# Designing a minibinder for a GspE N-terminal domain protein

The target is a type II secretion system protein GspE N-terminal domain-containing protein from Phycisphaerae.

Target sequence: MAGIPIGRLLVEQGVLTREQVKHILDVQRSSHRPFGDLAERLYGVDPRAVEDAWVQQYVSRTGAVNLDELDFDPSVLSVINARQAWQFHLMPIKRDEDSIHVATTAPNLIRCVNFATRRFNEPAHFVIASDRQVRQYMMRHYPVPQYVADYAAQMA

Starting binder: MNYVEVQDKIKELEEKFDKGEMPSKEIVKEVRKLRKEVYKQMKTSGAMLEWFNLWSQLFIFKVKVATYYFKQKFGKPPKNLDELFGDFDQ

A model of the two together, with the target as the first chain:
């Protein structure tokens, strides 16, 4: 099993009780609905709380990577433009057999997933890196005036 | 497939890998099929992030299985993902 179970994180955060998580899991097996959908429907859980838990689980499973250790393929730079890179804190890295690998930060992951799902013509795999490295790579490959970079940091 | 069926299938494949009950190439083929199904659900579902989480989980498992196979076949770790999956495209 990879990462921390979503139900456990939600209990630790006070979003659900252990009893409520057990009930959601029981309903999930018979209804075939995702956990987050059931948590909202059964207990009125804020969808953002479930999203935050999924981000924590994702980061727990993948850890942070050092972008300097990854193979970079400049042919992927064209999948976004500089505005999009800085708006989403998104840095394309390379393609593998079935997806484009892109780097972002934990706070920006949800916005990046939404953007890629709507706008990419291919599946994306996200790697999590430090804010410093992501900005360093974005400035290198998608240069913008410093005031644009500063504004993007405030909006992140 | 629905979300629970995919979760159950992942658990089944992980168990078969751990016990050596299924060839690594077959496991990778099954994972590739699941990832296509998960991607379709991710684009159409209101629970997009949960499906995305399965997408990522399957990638990590695929790499784990392929790395094991590569080490068994070549006696050393792969240099990168291209080398890792080159034999699985055949």
């Amino acid at each position: 099993m990879a990462g921390i179970p979503i139900g456990r994180l939600l209990v630790e955060q006070g979003v659900l009780t252990r009893e409520q998580v057990k009930h959601i899991l029981d309903v999930q097996r018979s209804s075939h609905r995702p956990f987050g959908d059931l948590a909202e429907r059964l207990y009125g859980v804020d969808p953002r709380a479930v999203e935050d838990a999924w981000v924590q689980q994702y980061v727990s499973r993948t850890g942070a990577v050092n972008l300097d250790e990854l193979d970079f393929d400049p042919s992927v730079l064209s999948v976004i433009n500089a505005r999009q890179a800085w708006q989403f804190h998104l840095m394309p890295i390379k393609r593998d057999e079935d997806s484009i690998h892109v780097a972002t930060t934990a706070p920006n992951l949800i916005r990046c997933v939404n953007f890629a799902t709507r706008r990419f013509n291919e599946p994306a795999h996200f790697v999590i890196a430090s804010d410093r490295q992501v900005r360093q790579y974005m400035m290198r490959h998608y240069p913008v005036p410093q005031y644009v970079a500063d504004y993007a940091a405030q909006m992140a | 497939m629905n979300y629970v069926e995919v979760q159950d299938k992942i658990k089944e494949l992980e168990e078969k890998f751990d016990k050596g009950e299924m060839p690594s190439k077959e496991i990778v083929k099954e994972v590739r099929k699941l990832r296509k199904e998960v991607y379709k659900q991710m684009k159409t579902s209101g629970a997009m992030l949960e499906w995305f989480n399965l997408w990522s989980q399957l990638f990590i498992f695929k790499v784990k299985v392929a790395t094991y196979y590569f080490k068994q076949k070549f006696g050393k770790p792969p240099k990168n993902l291209d080398e890792l999956f080159g034999d699985f495209d055949q």

All structures here are computed, and each verdict rests on a prediction of the interface, not on a measured affinity.

1. The first design changes Tyr39 to Phe in the binder's second helix, where the tyrosine rests against Pro123 in a target loop. The change is predicted to be deleterious, and the starting design remains the incumbent. Phe39 touches the target's Glu122 and Pro123, while binder Leu49 loses contact with target Val113. The ring still fits, so the missing hydroxyl may matter beside this polar loop.

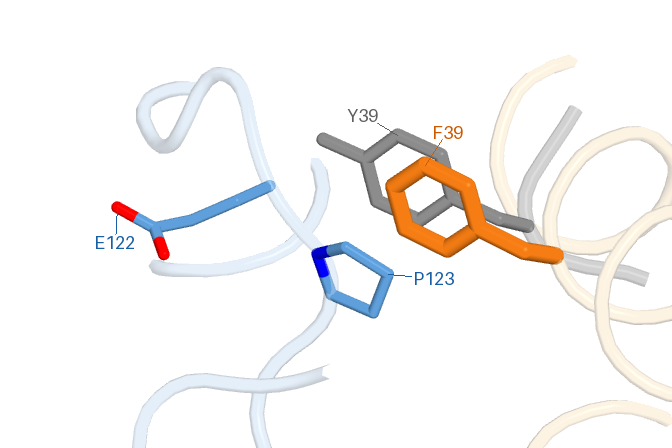
Tyr39 to Phe beside target Glu122 and Pro123, with the old side chain in gray, the new one in orange and target residues in blue. Each close-up shows one of several predicted models, with close polar atoms joined by dashes; the discussion ignores those that don't recur across predictions.

2. Lys64 to Glu reverses a charge in the binder's third helix, at a position with no steady target contact. Predicted binding is weaker, and the lysine stays. Glu64 makes no steady contact either, so the contacts do not explain the loss.

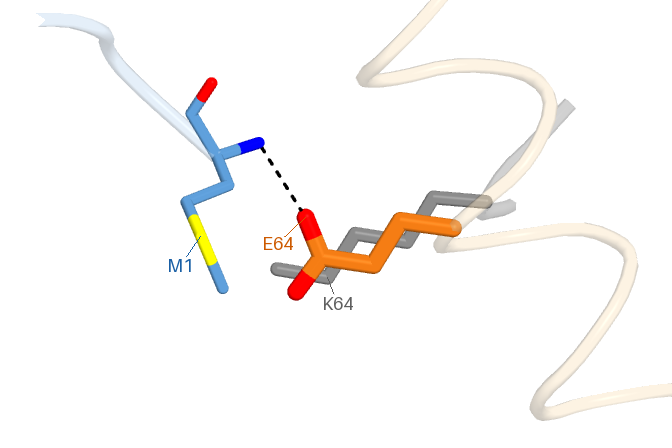
Lys64 to Glu, shown with target Met1.

3. Next come Arg32 to Trp in the second helix and Lys62 to Ile in the third. Both original residues form salt bridges with the target's Glu97, and Lys62 also pairs with its neighbor Asp98. The predicted loss is large, and the model cannot place this binder with confidence. Putting hydrophobic groups where positive charges met an acidic loop is a likely cause, though neither change is tested alone.

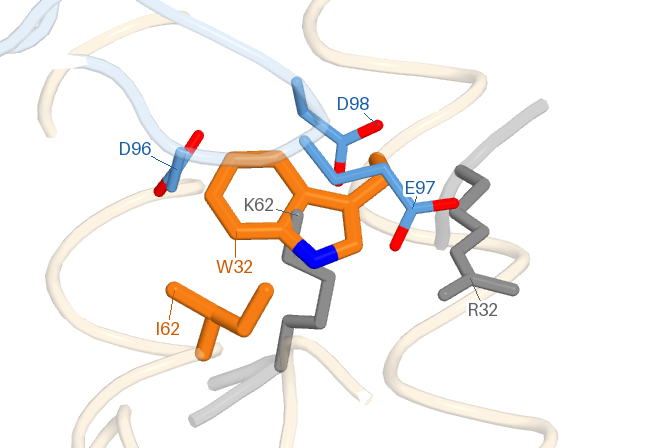
Arg32 to Trp and Lys62 to Ile, with target Asp96, Glu97 and Asp98.

4. This design combines Arg32 to Tyr, Tyr39 to Ile and, in the loop before the third helix, Ala47 to Met. The old residues meet the target's Glu97, Pro123 and Pro34, respectively. The modelled interface deteriorates sharply. Tyr32 hydrogen bonds to Glu97 and touches Asp98, and Ile39 and Met47 keep their proline contacts, but binder Lys43 and Glu50 lose hydrogen bonds to the target backbone. A neutral tyrosine may be a poor substitute for a salt bridge, although any of the changes could contribute.

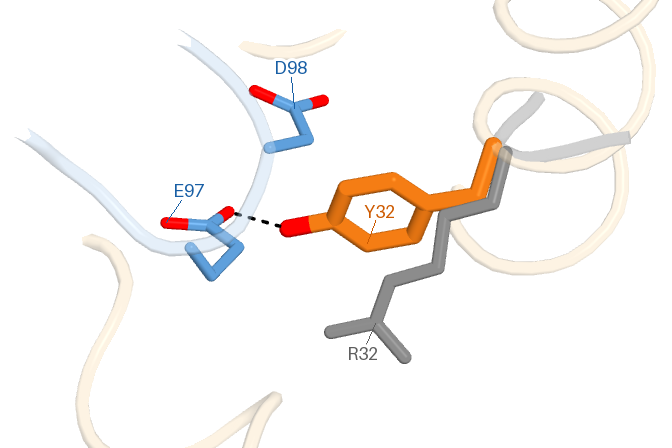
Arg32 to Tyr, with target Glu97 and Asp98.

5. Trp55 to Val shrinks a third-helix residue that lies against target Pro123 and hydrogen bonds to the backbone of Ala124. It comes with Phe85 to Arg in the fourth helix, where the ring leans on target Glu97. By the model, this design is less likely to bind. Val55 has no steady contact, Arg85 only grazes Glu97, and the binder's salt bridges to the acidic loop are reshuffled. Valine probably cannot reach the surface that tryptophan covered, but the arginine may share the blame.

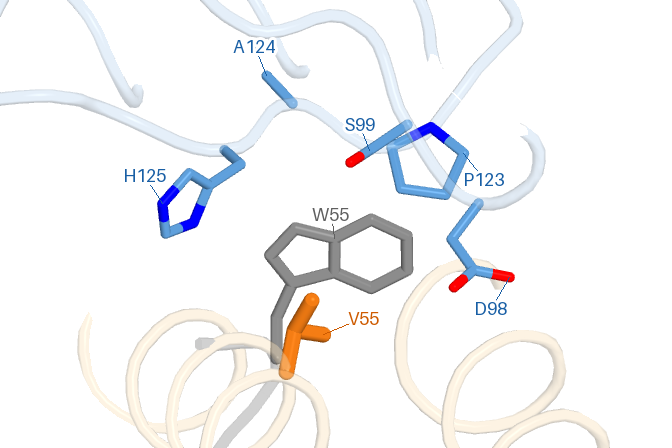
Trp55 to Val, with target Asp98, Ser99, Pro123, Ala124 and His125.

6. Two binder rings are replaced: Phe52 to Met and Phe85 to Met. Phe52, in the third helix, sits among the target's Tyr58, Val113 and Phe126, while Phe85 touches Glu97. The pair is predicted to be neutral and is not kept. Met52 holds on to Val113 and Phe126 and trades Tyr58 for Trp54; Met85 only brushes Glu97. Although some polar contacts disappear elsewhere, a flexible hydrophobic chain seems able to fill the space at position 52.

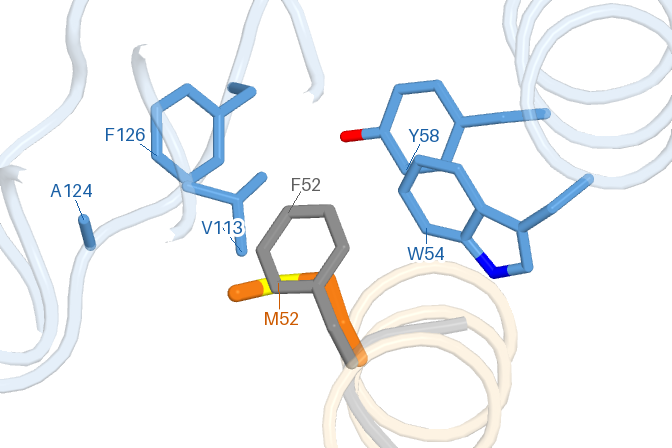
Phe52 to Met, with target Trp54, Tyr58, Val113, Ala124 and Phe126.

7. Met42 to Gln alters a second-helix residue that hardly reaches target Thr117, and Ile60 to Val trims a third-helix residue lying against target Arg61. The result is a predicted gain, making this the new incumbent. Gln42 hydrogen bonds to Thr117, while binder Lys43 gives up its bond to that residue's backbone. Val60 still touches Arg61, and binder Trp55 adds a contact with target Ser99. An amide plausibly suits the threonine better than methionine does, but the credit belongs to the pair.

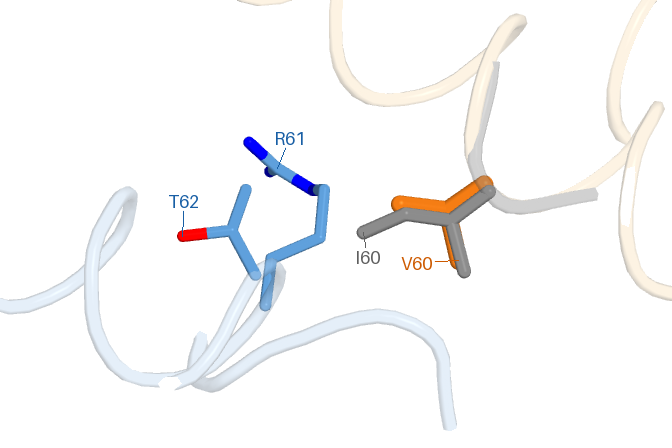
Ile60 to Val, with target Arg61 and Thr62.

8. The changes here are Tyr39 to Asn and, in the third helix, Asn53 to Asp and Ser56 to Lys. In the incumbent, Tyr39 touches target Glu122 and Pro123, Asn53 touches Trp54 and hydrogen bonds to Arg61, and Ser56 sits against Tyr58. Predicted binding is far weaker, and no reliable binding arrangement emerges. With no contacts to read, one can only suspect the lost ring or the new charges beside the target's aromatic residues.

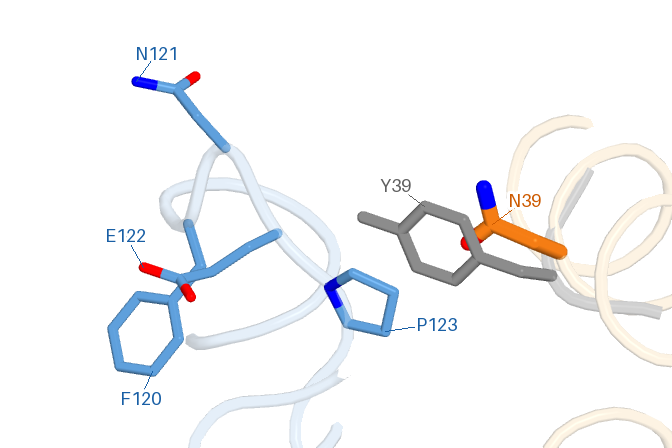
Tyr39 to Asn, with the variant laid onto the earlier design's pose, beside target Phe120, Asn121, Glu122 and Pro123.

9. Phe85 to Trp enlarges the fourth-helix ring that rests on target Glu97. The modelled interface improves, and Trp85 joins the incumbent. It keeps the Glu97 contact and adds a hydrogen bond to target Asp96. Binder Leu81 now touches Asp96 too, although binder Asp82 comes close to that like charge. Tryptophan likely suits this acidic edge because it offers both a broad face and an NH donor, which phenylalanine lacks.

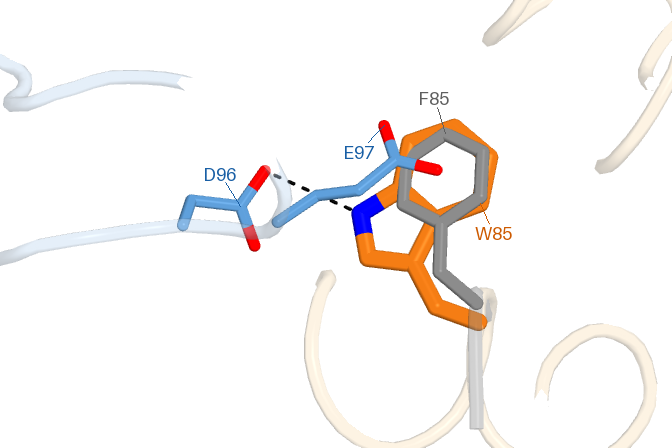
Phe85 to Trp, with target Asp96 and Glu97.

10. Glu50 to Asp shortens a side chain near the start of the third helix, where it lies against target Pro34. The prediction is essentially unchanged, so Glu50 stays. Asp50 only skims Pro34 and Phe35, while binder Val4 gains a contact with target Arg29 and binder Tyr39 a hydrogen bond to the backbone of Glu122. These additions may offset the looser fit.

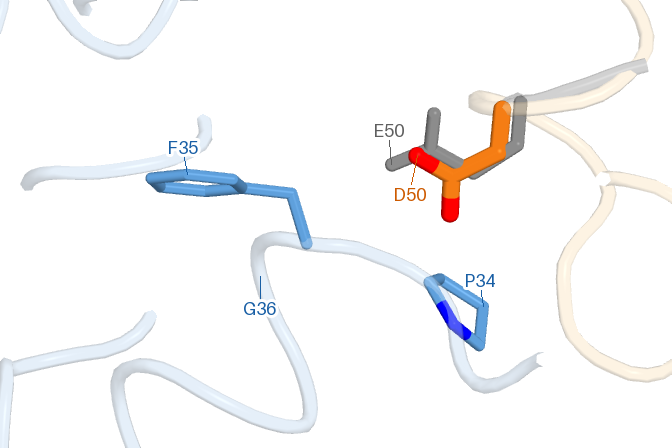
Glu50 to Asp, with target Pro34, Phe35 and Gly36.

11. This design makes Tyr39 to Lys, Asn53 to Ala and Gln57 to Asp. Tyr39 covers target Glu122 and Pro123, Asn53 meets Trp54 and hydrogen bonds to Arg61, and the binder's Gln57, in the third helix, also touches Arg61. Together the changes are predicted to be deleterious. Asp57 forms a salt bridge with Arg61, but Ala53 keeps only Trp54, Lys39 keeps only Pro123, and binder Val60 leaves Arg61. Binder Lys62 also loses its bridge to Asp98. The new ion pair apparently cannot pay for all this.

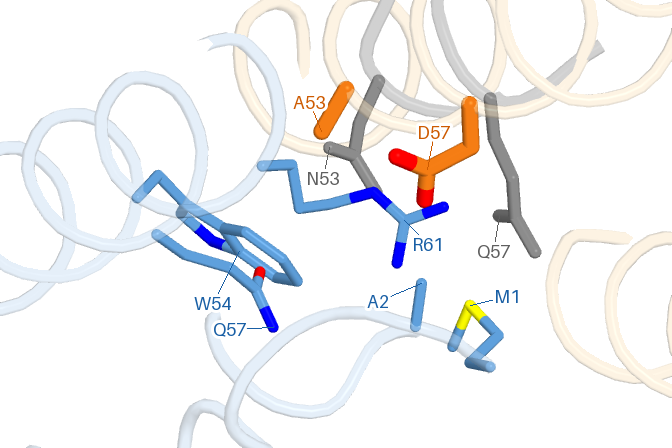
Asn53 to Ala and Gln57 to Asp, with target residues including Trp54 and Arg61.

12. Leu49 to Ile reshapes a third-helix residue nestled among the target's Trp54, Ile110 and Val113. Alongside it come Gln57 to Glu, against target Arg61, and Asp89 to Asn, at a fourth-helix position with no steady contact. The model rates this design more likely to bind, and all three changes are carried forward. Ile49 and Glu57 keep their predecessors' partners, while Asn89 hydrogen bonds to target Glu97. Swapping an acid for an amide beside an acidic loop is an appealing explanation, though its effect is not isolated.

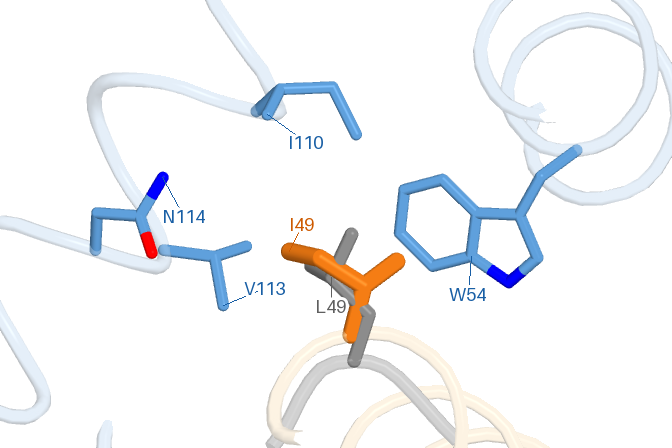
Leu49 to Ile, with target Trp54, Ile110, Val113 and Asn114.

13. In the binder's first helix, Glu14 to Leu replaces a residue that makes only glancing contact with the target's Met1 and Ala2. The change is predicted to be neutral and is left behind. Leu14 settles against Met1, but a hydrophobic contact at the very end of the target chain, which may be mobile, seems to be worth little.

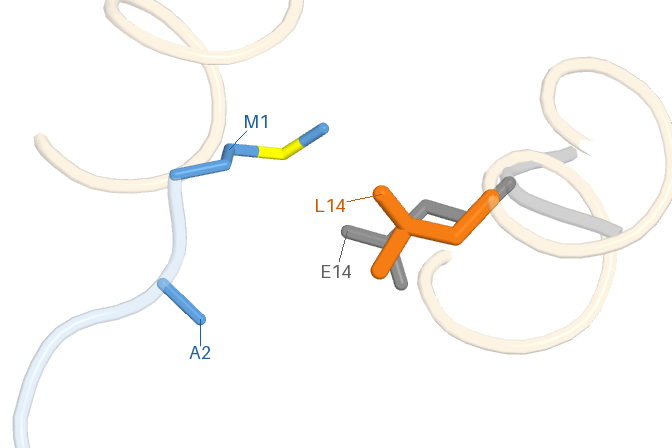
Glu14 to Leu, with target Met1 and Ala2.

14. Arg32 to Asn and Lys62 to Glu replace residues that both form salt bridges with target Glu97. Glu50 to Leu replaces one that touches target Pro34 and hydrogen bonds to the backbone of Gly36. This is a predicted loss. Asn32 hydrogen bonds to Asp98, Glu62 has no steady partner, and Leu50 keeps only Pro34. Binder Lys43 gains backbone hydrogen bonds, but Met48, Phe59 and Leu81 lose packing contacts. As in design 3, removing positive charge opposite the acidic loop is a likely contributor.

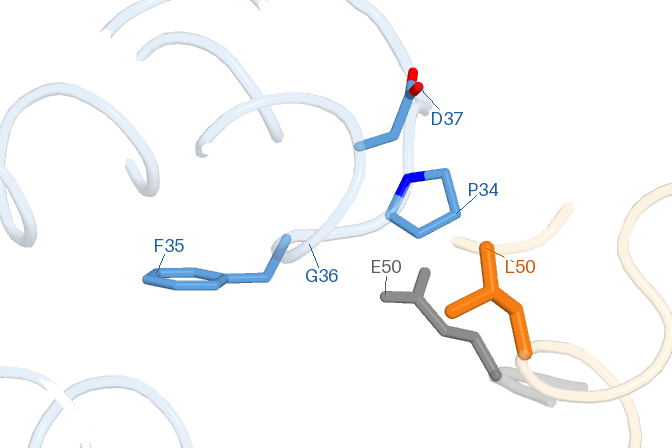
Glu50 to Leu, with target Pro34, Phe35, Gly36 and Asp37.

15. Arg32 to Glu and Asn89 to Asp alter two partners of target Glu97, held by a salt bridge and a hydrogen bond, respectively. The modelled interface deteriorates greatly. Glu32 makes no steady contact, Asp89 sits near the like charge of Glu97, and even the unchanged binder Lys62 loses its bridge. Repulsion is the probable reason. Earlier incumbents carried Asp89, which points toward position 32, but the changes may compound each other.

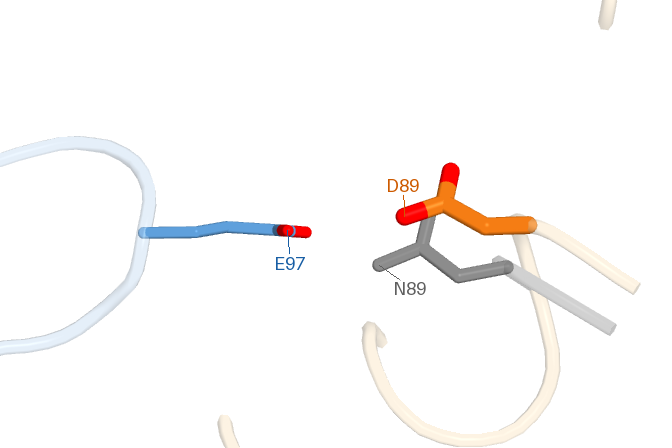
Asn89 to Asp, with target Glu97.

16. Ile49 to Phe puts a ring where the binder meets target Trp54, Ile110 and Val113. Trp85 to Asp replaces the residue that hydrogen bonds to target Asp96 and leans on Glu97. Predicted binding weakens, and the incumbent stands. Phe49 keeps the old partners and adds target Leu109, though binder Asn53 loses Trp54. Asp85 faces the negative charges of Asp96 and Glu97, and binder Leu81 loses its contact there. Design 9 makes the lost tryptophan a natural suspect, without clearing Phe49.

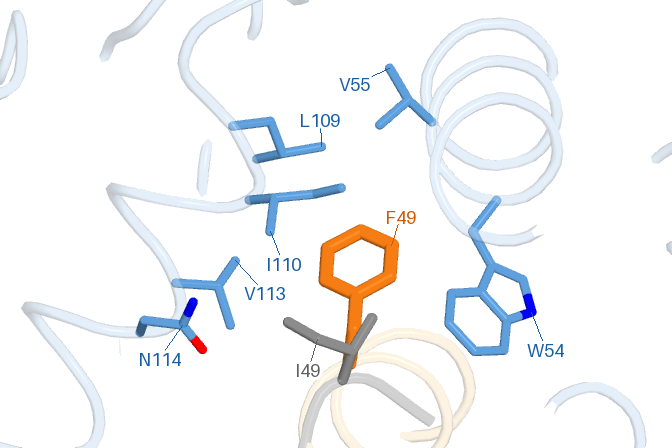
Ile49 to Phe, with target Trp54, Val55, Leu109, Ile110, Val113 and Asn114.

17. This design combines Glu50 to Asp, Asn53 to Phe and, in the fourth helix, Asp82 to Ser. Glu50 meets target Pro34 and Gly36, Asn53 meets Trp54 and Arg61, and Asp82 forms a salt bridge with Lys94 while sitting near Asp96. The combination is predicted to be neutral and is not adopted. Phe53 spreads across the target's Trp54, Val55, Tyr58, Leu109 and Ile110, Asp50 touches Pro34 and Trp54, and Ser82 makes only faint contact. The extra packing may be cancelled by the lost salt bridge and hydrogen bonds, including those from binder Ser56 and Asn89.

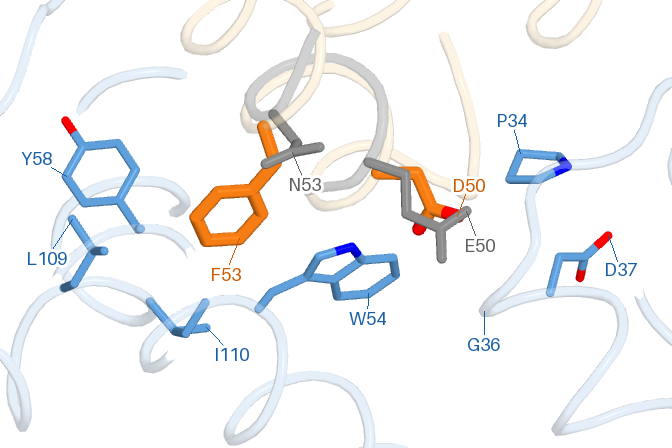
Asn53 to Phe and Glu50 to Asp, with target residues including Pro34, Trp54, Tyr58, Leu109 and Ile110.

The best design overall is design 12, which carries Gln42, Ile49, Glu57, Val60, Trp85 and Asn89. Its interface is confidently modelled, and its predicted binding is far stronger than that of the starting design.

Final binder: MNYVEVQDKIKELEEKFDKGEMPSKEIVKEVRKLRKEVYKQQKTSGAMIEWFNLWSELFVFKVKVATYYFKQKFGKPPKNLDELWGDFNQ

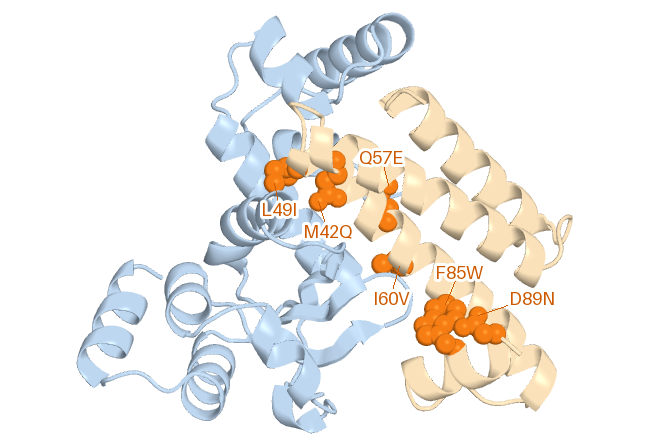
The whole final complex, with the target in pale blue, the binder in pale orange and the side chains that differ from the start as orange spheres.

The predictions favor a binder whose third helix covers the target's hydrophobic surface. Binder Met48, Ile49 and Phe52 gather around target Val113, with methionine apparently tolerated at 52, while Trp55 lies against Pro123 and Phe59 against His101 and His125. Polar groups border this core: binder Gln42 bonds to target Thr117, Asn53 and Ser56 to Arg61, and Glu50 to the backbone of Gly36. Tyrosine is preferred to phenylalanine at binder position 39, and lysine to glutamate at 64.

Opposite the target's Asp96, Glu97 and Asp98, the predictions favor positive charges and hydrogen bond donors: Arg32, Arg35, Lys62, Trp85 and Asn89. Of these, only Trp85 is supported by a change made alone. The model argues against adding acids on this side, removing its positive charges or shrinking the aromatic residues at 39 and 55. Extra hydrophobic contact by itself, as at 14 or 53, brings no predicted gain in these designs.